Target, a DUF4367 domain-containing protein from Bacillus: MKFIRTFMLLGALLSLILYTSPSFARTESNKGILLSEVKKKAEFKVLTPQEFLGNWSLVIKPYPSERSSKIDKIRLTYVDKSLKDYMMLGIEQRKADTSLLENRGEVVKIKNSKGLFEAWEGGSPKGGILRWVQSGTYIEMHSSKLTKKEMLGLAQSMQ

Starting minibinder: MDEAFFEEDLNEKPDVEELKKKYGNKVRVTRNKKKKGYILYGYDLDKEQLKKLKEYIKRYKRK

Predicted structure:
Amino acid sequence: MKFIRTFMLLGALLSLILYTSPSFARTESNKGILLSEVKKKAEFKVLTPQEFLGNWSLVIKPYPSERSSKIDKIRLTYVDKSLKDYMMLGIEQRKADTSLLENRGEVVKIKNSKGLFEAWEGGSPKGGILRWVQSGTYIEMHSSKLTKKEMLGLAQSMQ
Amino acid sequence: MDEAFFEEDLNEKPDVEELKKKYGNKVRVTRNKKKKGYILYGYDLDKEQLKKLKEYIKRYKRK
Repeated sequence: MKFIRTFMLLGALLSLILYTSPSFARTESNKGILLSEVKKKAEFKVLTPQEFLGNWSLVIKPYPSERSSKIDKIRLTYVDKSLKDYMMLGIEQRKADTSLLENRGEVVKIKNSKGLFEAWEGGSPKGGILRWVQSGTYIEMHSSKLTKKEMLGLAQSMQ
Repeated sequence: MDEAFFEEDLNEKPDVEELKKKYGNKVRVTRNKKKKGYILYGYDLDKEQLKKLKEYIKRYKRK
């Protein structure tokens, strides 16, 4: 009985192994440049969804390039590996400026911000393109697999 | 390359099913309700894809 309590210190190490496996693998994995490096180099606040609808991998493309000391635009692509890396969600971000959110699409609310949503043409495609400004960052989110409601939920989760 | 995002105003509706077949989910179209036109968006297109797309859409930009 008592040796089981001492063994619990070793069990704590084993539980760390169990703790590290499922939760982190479900949301995203980075390819190429690290998200933390992009956040350091970007000339704007980089925002990411905090909730996901599946086990997606993240592909990050910085602009002008991965080698640049400064990044003025990024593209986050979330792919579903089980669907041959099908793009589930695309998010492009850059520094917001005095350039207008051109009044295209339906006005929607994202937290305390005004967003603009445009549905795809083509009969039955889900989703569309969603544009807004948050924390000085201009954001364009798009998907043909997620519904408008699902896209808005992801947008609400952006931090 | 420089093809992370391509956006172009169109005066006429392109063949969305043809674009879907050619480019999959890399090319999308929305309706510009304000101007009775359309907007074409392109994502992650390489140089050859972008060149072909720009040629394809010329007939939908005529006006």

The site lay across a set of target strands and neighbouring loops. It offered basic side chains (Lys61, Arg75, Arg104, Arg131), acidic ones (Glu92, Glu118, Glu121, Glu140) and nonpolar surface (Met87, Trp120, Pro125, Ile129). The starting binder met it with strands and loops of its own, and its Val29 made a backbone-to-backbone hydrogen bond with target Glu121.

All structures and shifts in binding described here were computed, not measured. Each round altered the best design so far, called the reference, and was judged against it.

## Round 1: Phe5→Leu and Asn25→Glu

Both changes fell in binder loops, where Phe5 rested against target Glu92 and Glu140, and Asn25 against target Tyr86. The altered binder was predicted to grip the target about as tightly, and the reference stayed.

Leu5 only grazed the glutamates. Glu25 hydrogen-bonded to target Ser144, while binder Arg28 gave up its own bond to that serine and settled against target Pro125. The serine had swapped partners, probably with little net benefit.

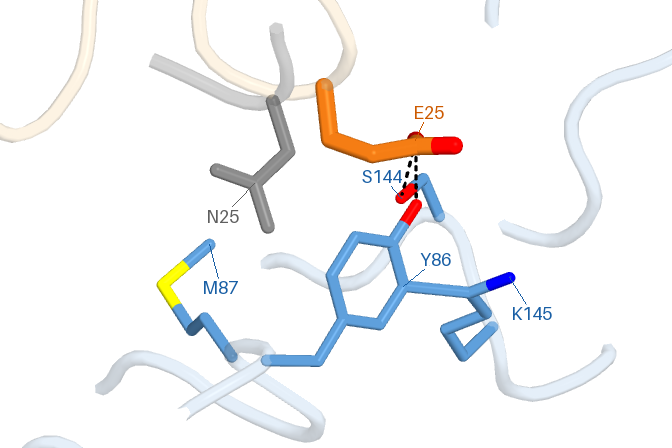
Asn25→Glu near target Tyr86, Met87, Ser144 and Lys145, with the old side chain gray, the new one orange and target residues blue. The close-ups each come from a single predicted structure, whose polar contacts are dashed; only those that persist from model to model count as bonds in the text.

## Round 2: Glu17→Leu

Glu17, in the binder's first helix, had no lasting contact with the target. Replacing it with leucine was a predicted loss for binding, and the change was dropped.

The variant could not be placed reliably on the target. The contacts did not explain this, a reminder that a residue without a partner is not necessarily free to change.

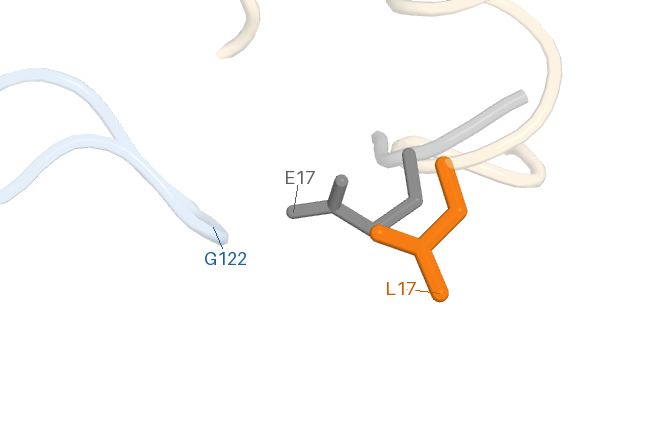
Glu17→Leu, shown with target Gly122.

## Round 3: Phe5→Leu

Here leucine alone replaced the loop phenylalanine that lay against target Glu92 and Glu140. Relative to the reference, the predicted interaction was neither stronger nor weaker, so the change was not kept.

Leu5 again made only glancing contact. Binder Asn25 gained a hydrogen bond to the backbone of target Met87, and binder Glu7 was no longer close to the like charge of target Glu140. The aromatic ring seemed dispensable, though these small adjustments may have offset its loss.

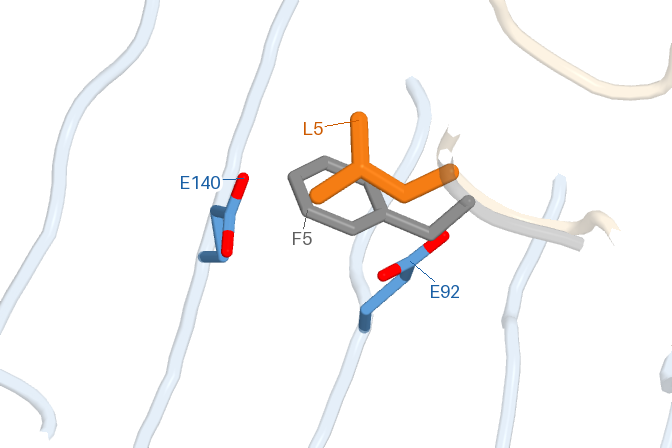
Phe5→Leu beside target Glu92 and Glu140.

## Round 4: Tyr41→Trp

Tyr41, on the binder's third strand, hydrogen-bonded to target Arg104 and Glu118 and nestled against target Trp120 and Ile129. In predicted binding, tryptophan was a regression from the reference, and tyrosine stayed.

No dependable binding geometry emerged. Tryptophan is aromatic too, but it is bulkier and lacks the hydroxyl that can both donate and accept hydrogen bonds. The site probably suited tyrosine's particular shape and polar tip.

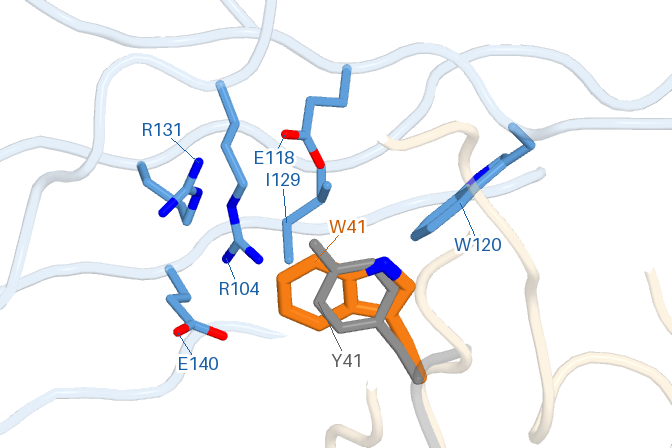
Tyr41→Trp among target Arg104, Glu118, Trp120, Ile129, Arg131 and Glu140.

## Round 5: Phe5→Met and Lys20→Phe

Phe5 lay against target Glu92 and Glu140, whereas Lys20, in the first helix, had no regular partner. With both replaced, the binder's modelled engagement with the target intensified, and this variant became the reference.

Met5 kept both glutamate contacts and added a hydrogen bond from its backbone to Glu92. Phe20 reached target Pro125, as did binder Arg28, and binder Asn25 bonded to the backbone of target Met87. Aromatic rings sit well against proline, which offered a plausible source of the gain, but neither change was tested alone.

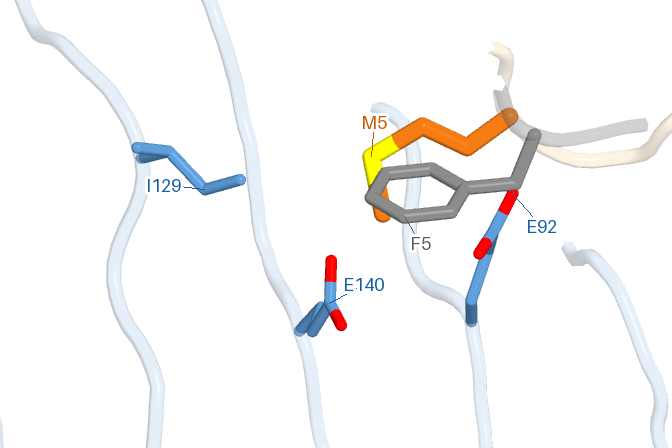
Phe5→Met with target Glu92, Ile129 and Glu140.

## Round 6: Lys34→His and Tyr43→Asn

Both were binder loop residues. Lys34 touched target Asn103 and hydrogen-bonded to its backbone, while Tyr43 lay against target Arg75, Trp120 and His142. This form of the binder was predicted to grip far less tightly and was discarded.

Its position on the target was uncertain. Asparagine is too small to cover the surface that a tyrosine ring spans, a likely cost, although the histidine may have contributed.

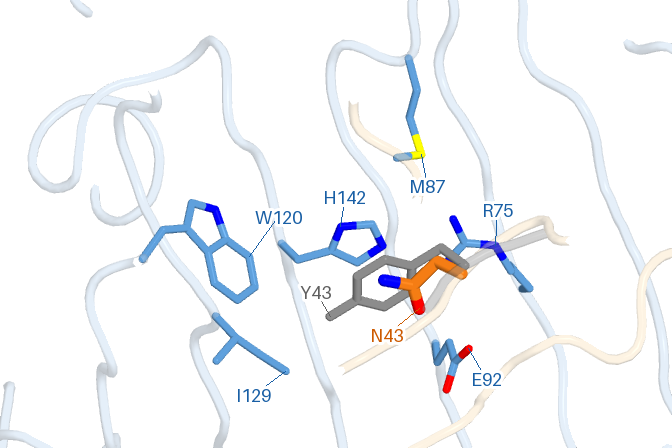
Tyr43→Asn, with the variant laid onto the earlier design's pose, among target Arg75, Met87, Glu92, Trp120, Ile129 and His142.

## Round 7: Asp2→Leu and Tyr41→Asp

Asp2, in the binder's opening loop, formed a salt bridge with target Lys61 and a hydrogen bond from its backbone to target Tyr63. Tyr41 now bonded to target Glu118 and Arg131, still resting on Trp120 and Ile129. The pair was a large predicted loss for binding and was not kept.

Again no trustworthy placement was found. Leucine cannot form a salt bridge, and aspartate would remove the ring while bringing negative charge near target Glu118. The blame could not be divided, but the result agreed with round 4 in suggesting that position 41 needed both ring and hydroxyl.

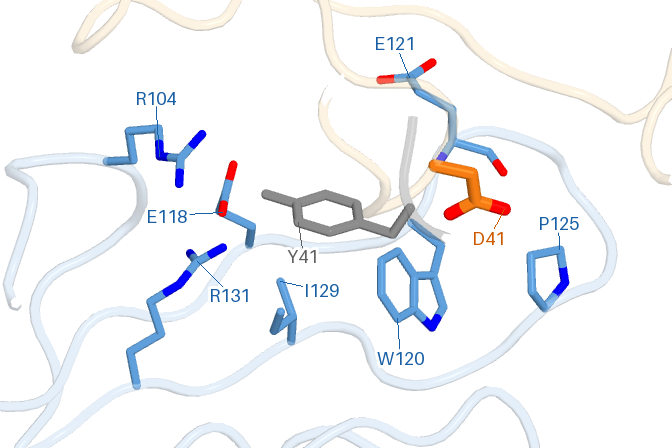
Tyr41→Asp, with the variant laid onto the earlier design's pose, among target Arg104, Glu118, Trp120, Glu121, Pro125, Ile129 and Arg131.

## Round 8: Glu17→Lys and Lys34→Glu

Two charges were reversed, at helical Glu17, which had no stable target contact, and at Lys34, which met target Asn103. Together they made the predicted interaction weaker than that of the reference, which was retained.

Lys17 found no partner, Glu34 formed a salt bridge with target Arg94, and the binder shifted. Its Tyr43 gained contact with target Met87, but its Asn25, Arg28 and Arg31 lost contact with target Met87, Pro125 and Glu121, respectively. The new ion pair apparently did not repay the disturbance.

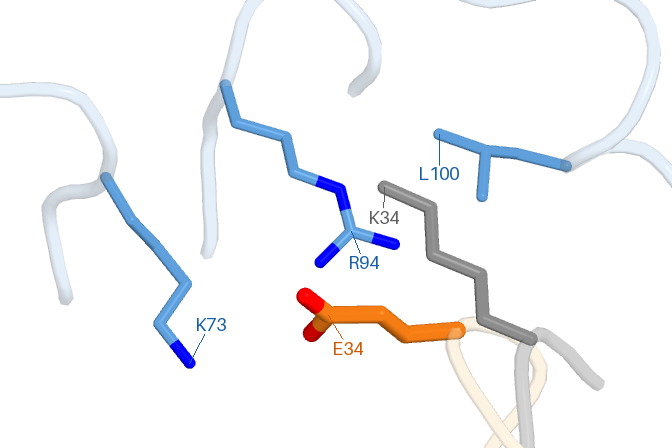
Lys34→Glu, with the old binder laid onto the new pose, near target Lys73, Arg94 and Leu100.

## Round 9: Glu7→Asp

Glu7, on the binder's first strand, made a salt bridge with target Arg104. The aspartate variant was a step back in predicted binding, so glutamate remained.

Asp7 held no lasting contact, and hydrogen bonds vanished between binder Lys34 and target Asn103 and between binder Tyr41 and target Arg131. Aspartate has the same charge but is one methylene shorter, so reach probably mattered as well as charge.

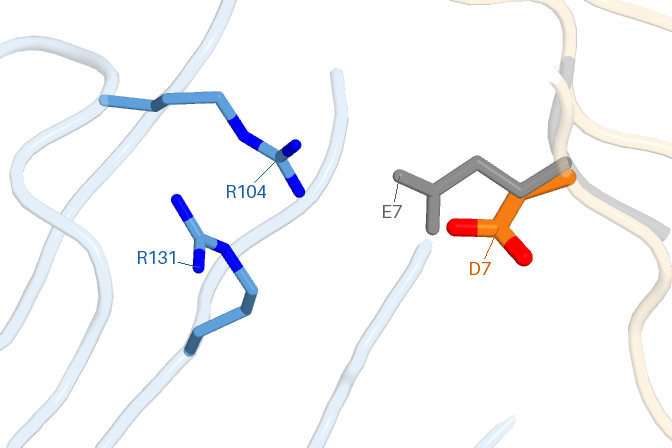
Glu7→Asp near target Arg104 and Arg131.

## Round 10: Arg31→Gly

Arg31, on the binder's second strand, leaned against target Glu121. With glycine there, engagement with the target was expected to remain steady, and the reference was left as it was.

Gly31 hydrogen-bonded to Glu121 through its backbone, while binder Lys34 lost its bond to target Asn103. The arginine had formed no salt bridge with Glu121, which may explain why it could be spared.

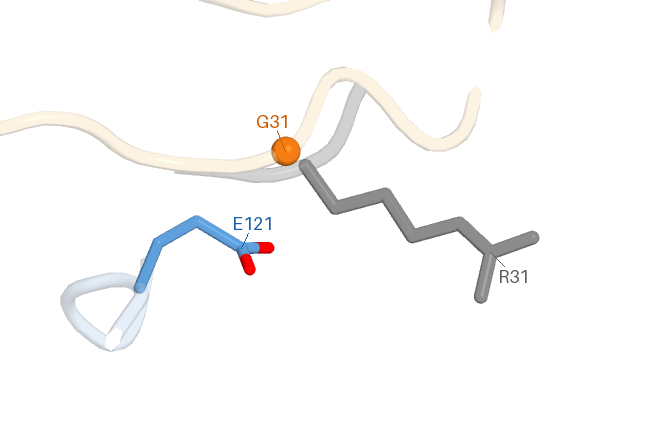
Arg31→Gly beside target Glu121.

## Round 11: Lys13→Gln

Lys13, in a binder loop, formed a salt bridge with target Glu121. The glutamine form was predicted to hold the target less tightly and was set aside.

Gln13 scarcely reached the glutamate. A neutral amide cannot replace an ion pair, and comparison with round 10 suggested that Lys13 was the more important positive charge near Glu121.

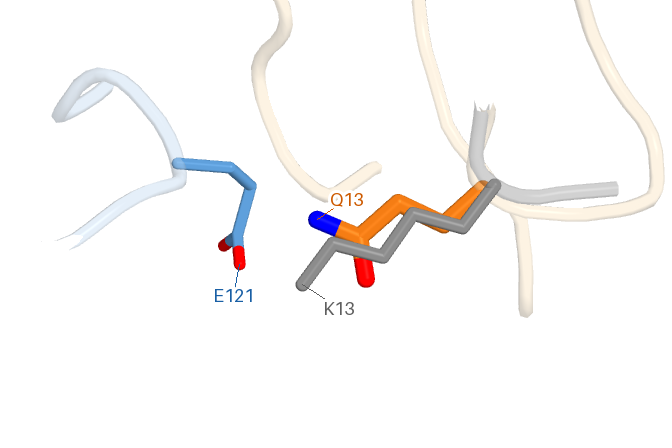
Lys13→Gln beside target Glu121.

## Round 12: Ala4→Glu and Glu17→Asp

Ala4, in the opening loop, touched target Tyr63, Arg75 and Glu92, and its backbone hydrogen-bonded to Tyr63. Glu17 still lacked a steady partner. The combination was a predicted loss for binding and was dropped.

Glu4 made salt bridges with target Lys61 and Arg75, binder Arg28 bonded to target His142, and Asp17 stayed unpaired. However, binder Met5 lost target Glu140, and binder Asn25 lost target Met87. Glu4 may have competed with binder Asp44, already paired with the same basic residues, though an effect of Asp17 could not be excluded.

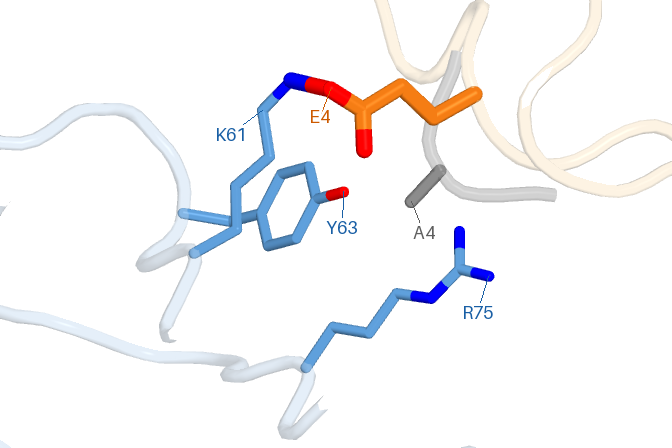
Ala4→Glu, with the old binder laid onto the new pose, near target Lys61, Tyr63 and Arg75.

## Round 13: Lys34→Asp

This change altered only the loop lysine that touched target Asn103 and bonded to its backbone. It weakened the predicted interaction relative to the reference, and lysine stayed.

Asp34 merely brushed Asn103. Since the hydrogen bond had disappeared harmlessly in round 10, the shorter side chain or reversed charge may have mattered more than that bond. Rounds 6 and 8, which also removed this lysine, fitted that reading.

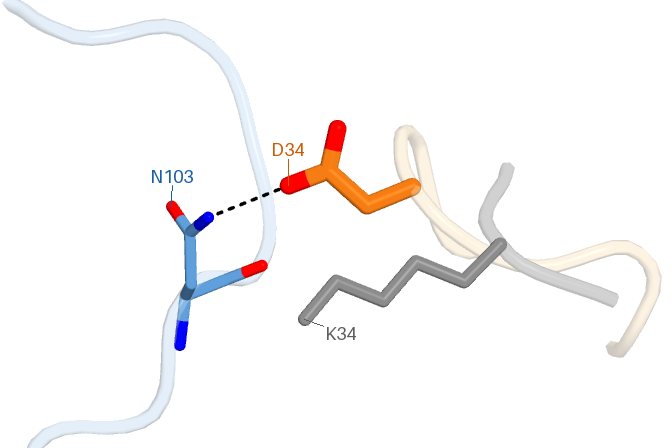
Lys34→Asp near target Asn103.

## Round 14: Arg28→Gly

Arg28, on the second strand, lay against target Trp120 and Pro125 and hydrogen-bonded to target Ser144. Glycine brought an improvement in predicted binding, and the variant became the reference.

Gly28 had little contact with Trp120, but binder Glu17 now hydrogen-bonded to the backbone of target Gly123 and Ser124, and binder Lys13 lay more closely against target Glu121. Binder Val29 and Arg31 lost their packing with Glu121, and Lys34 its bond to target Asn103. Removing the bulky arginine probably let the helix settle against the target loop.

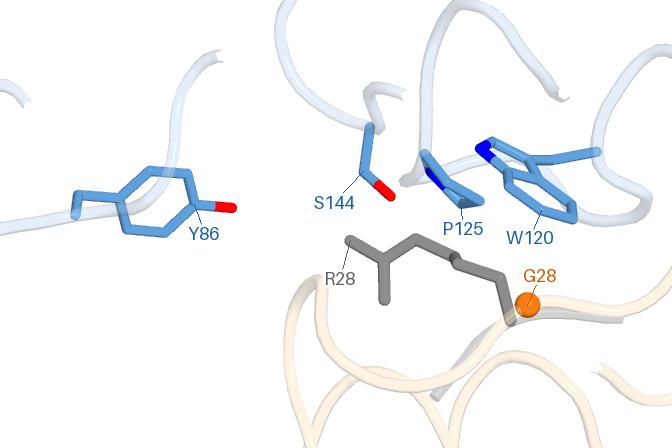
Arg28→Gly among target Tyr86, Trp120, Pro125 and Ser144.

## Round 15: Asn25→Gly and Asp44→Glu

In the binder's loops, Asn25 touched target Tyr86 and Met87 and bonded to the latter's backbone, while Asp44 formed salt bridges with target Lys61 and Arg75. Modelled engagement with the target grew stronger, and both changes entered the reference.

Glu44 kept the salt bridges, reached target Thr77 and Met87, and hydrogen-bonded to Thr77. The backbone of Gly25 bonded to Tyr86, and binder Lys26 came against Met87. The longer acid and the more flexible loop could each have helped, and their effects were not separated.

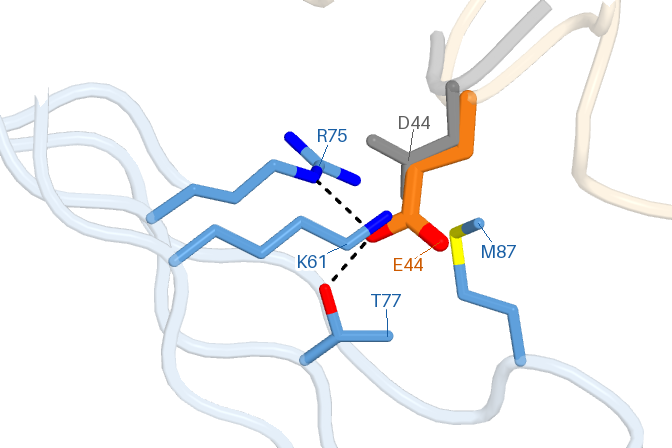
Asp44→Glu among target Lys61, Arg75, Thr77 and Met87.

## Round 16: Ala4→Val and Val16→Lys

Ala4 by now only skimmed target Tyr63, Lys73 and Glu92, while Val16, in the first helix, rested against target Glu121. The resulting binder was predicted to grip much less tightly, and the reference stood.

Val4 had no persistent contact. Lys16 formed a salt bridge with Glu121 and bonded to the backbone of target Glu121 and Ser124, but binder Tyr41 lost its contact with target Trp120. The lysine may have disturbed that packing or competed with binder Lys13, though the valine could also have been responsible.

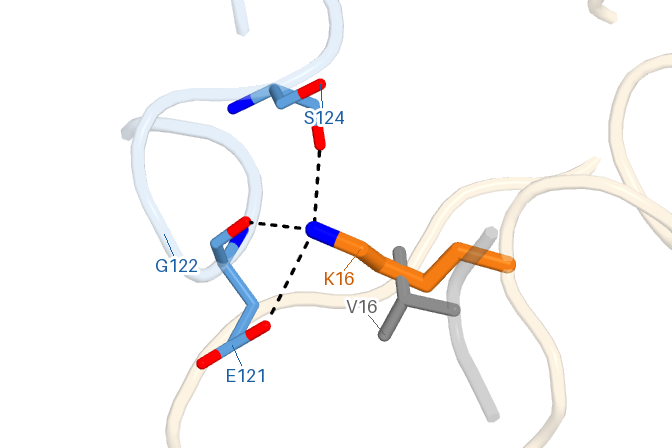
Val16→Lys near target Glu121, Gly122 and Ser124.

## The resulting design

The best design came from round 15: MDEAMFEEDLNEKPDVEELFKKYGGKVGVTRNKKKKGYILYGYELDKEQLKKLKEYIKRYKRK

It carried Phe5→Met, Lys20→Phe, Asn25→Gly, Arg28→Gly and Asp44→Glu. Its predicted binding was far better than that of the start, and its interface was modelled with confidence.

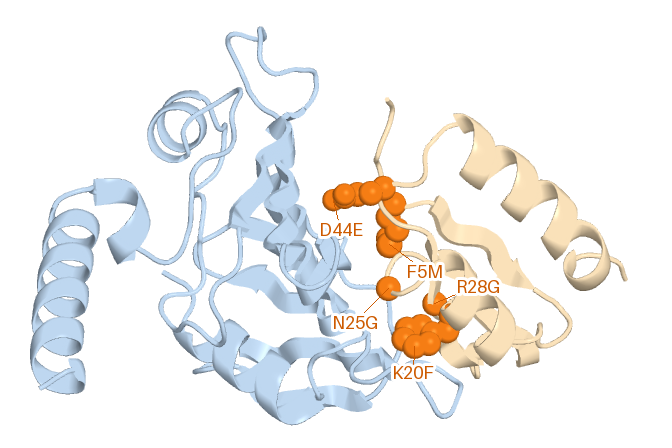
The whole final complex, with the target pale blue, the binder pale orange and side chains that differ from the start as orange spheres.

## What the target wanted

The predictions favored tyrosine at binder position 41, with its ring against target Trp120 and Ile129 and its hydroxyl among target Arg104, Glu118 and Arg131. Binder Tyr43 and Thr30 also covered Trp120, and the backbone of Val29 paired with target Glu121. Charges were favored where they could reach a partner: glutamate at 7 for target Arg104, lysine at 13 for Glu121 and, on evidence from a paired change, glutamate at 44 for target Lys61 and Arg75.

Along the target loop from Glu121 to Pro125, the favored arrangement had a compact valine at binder position 16, a hydrogen-bonding glutamate at 17 and an aromatic ring at 20, with glycine at 28 apparently making room. Positions 5, 25 and 31 seemed more tolerant.

The predictions argued against replacing Tyr41, shortening Glu7, neutralizing Lys13, making position 17 hydrophobic or making position 34 acidic. Less directly, they warned against shrinking Tyr43 and against adding charges aimed at target residues that already had partners. Every variant that gained a salt bridge also lost packing elsewhere and was predicted to bind worse.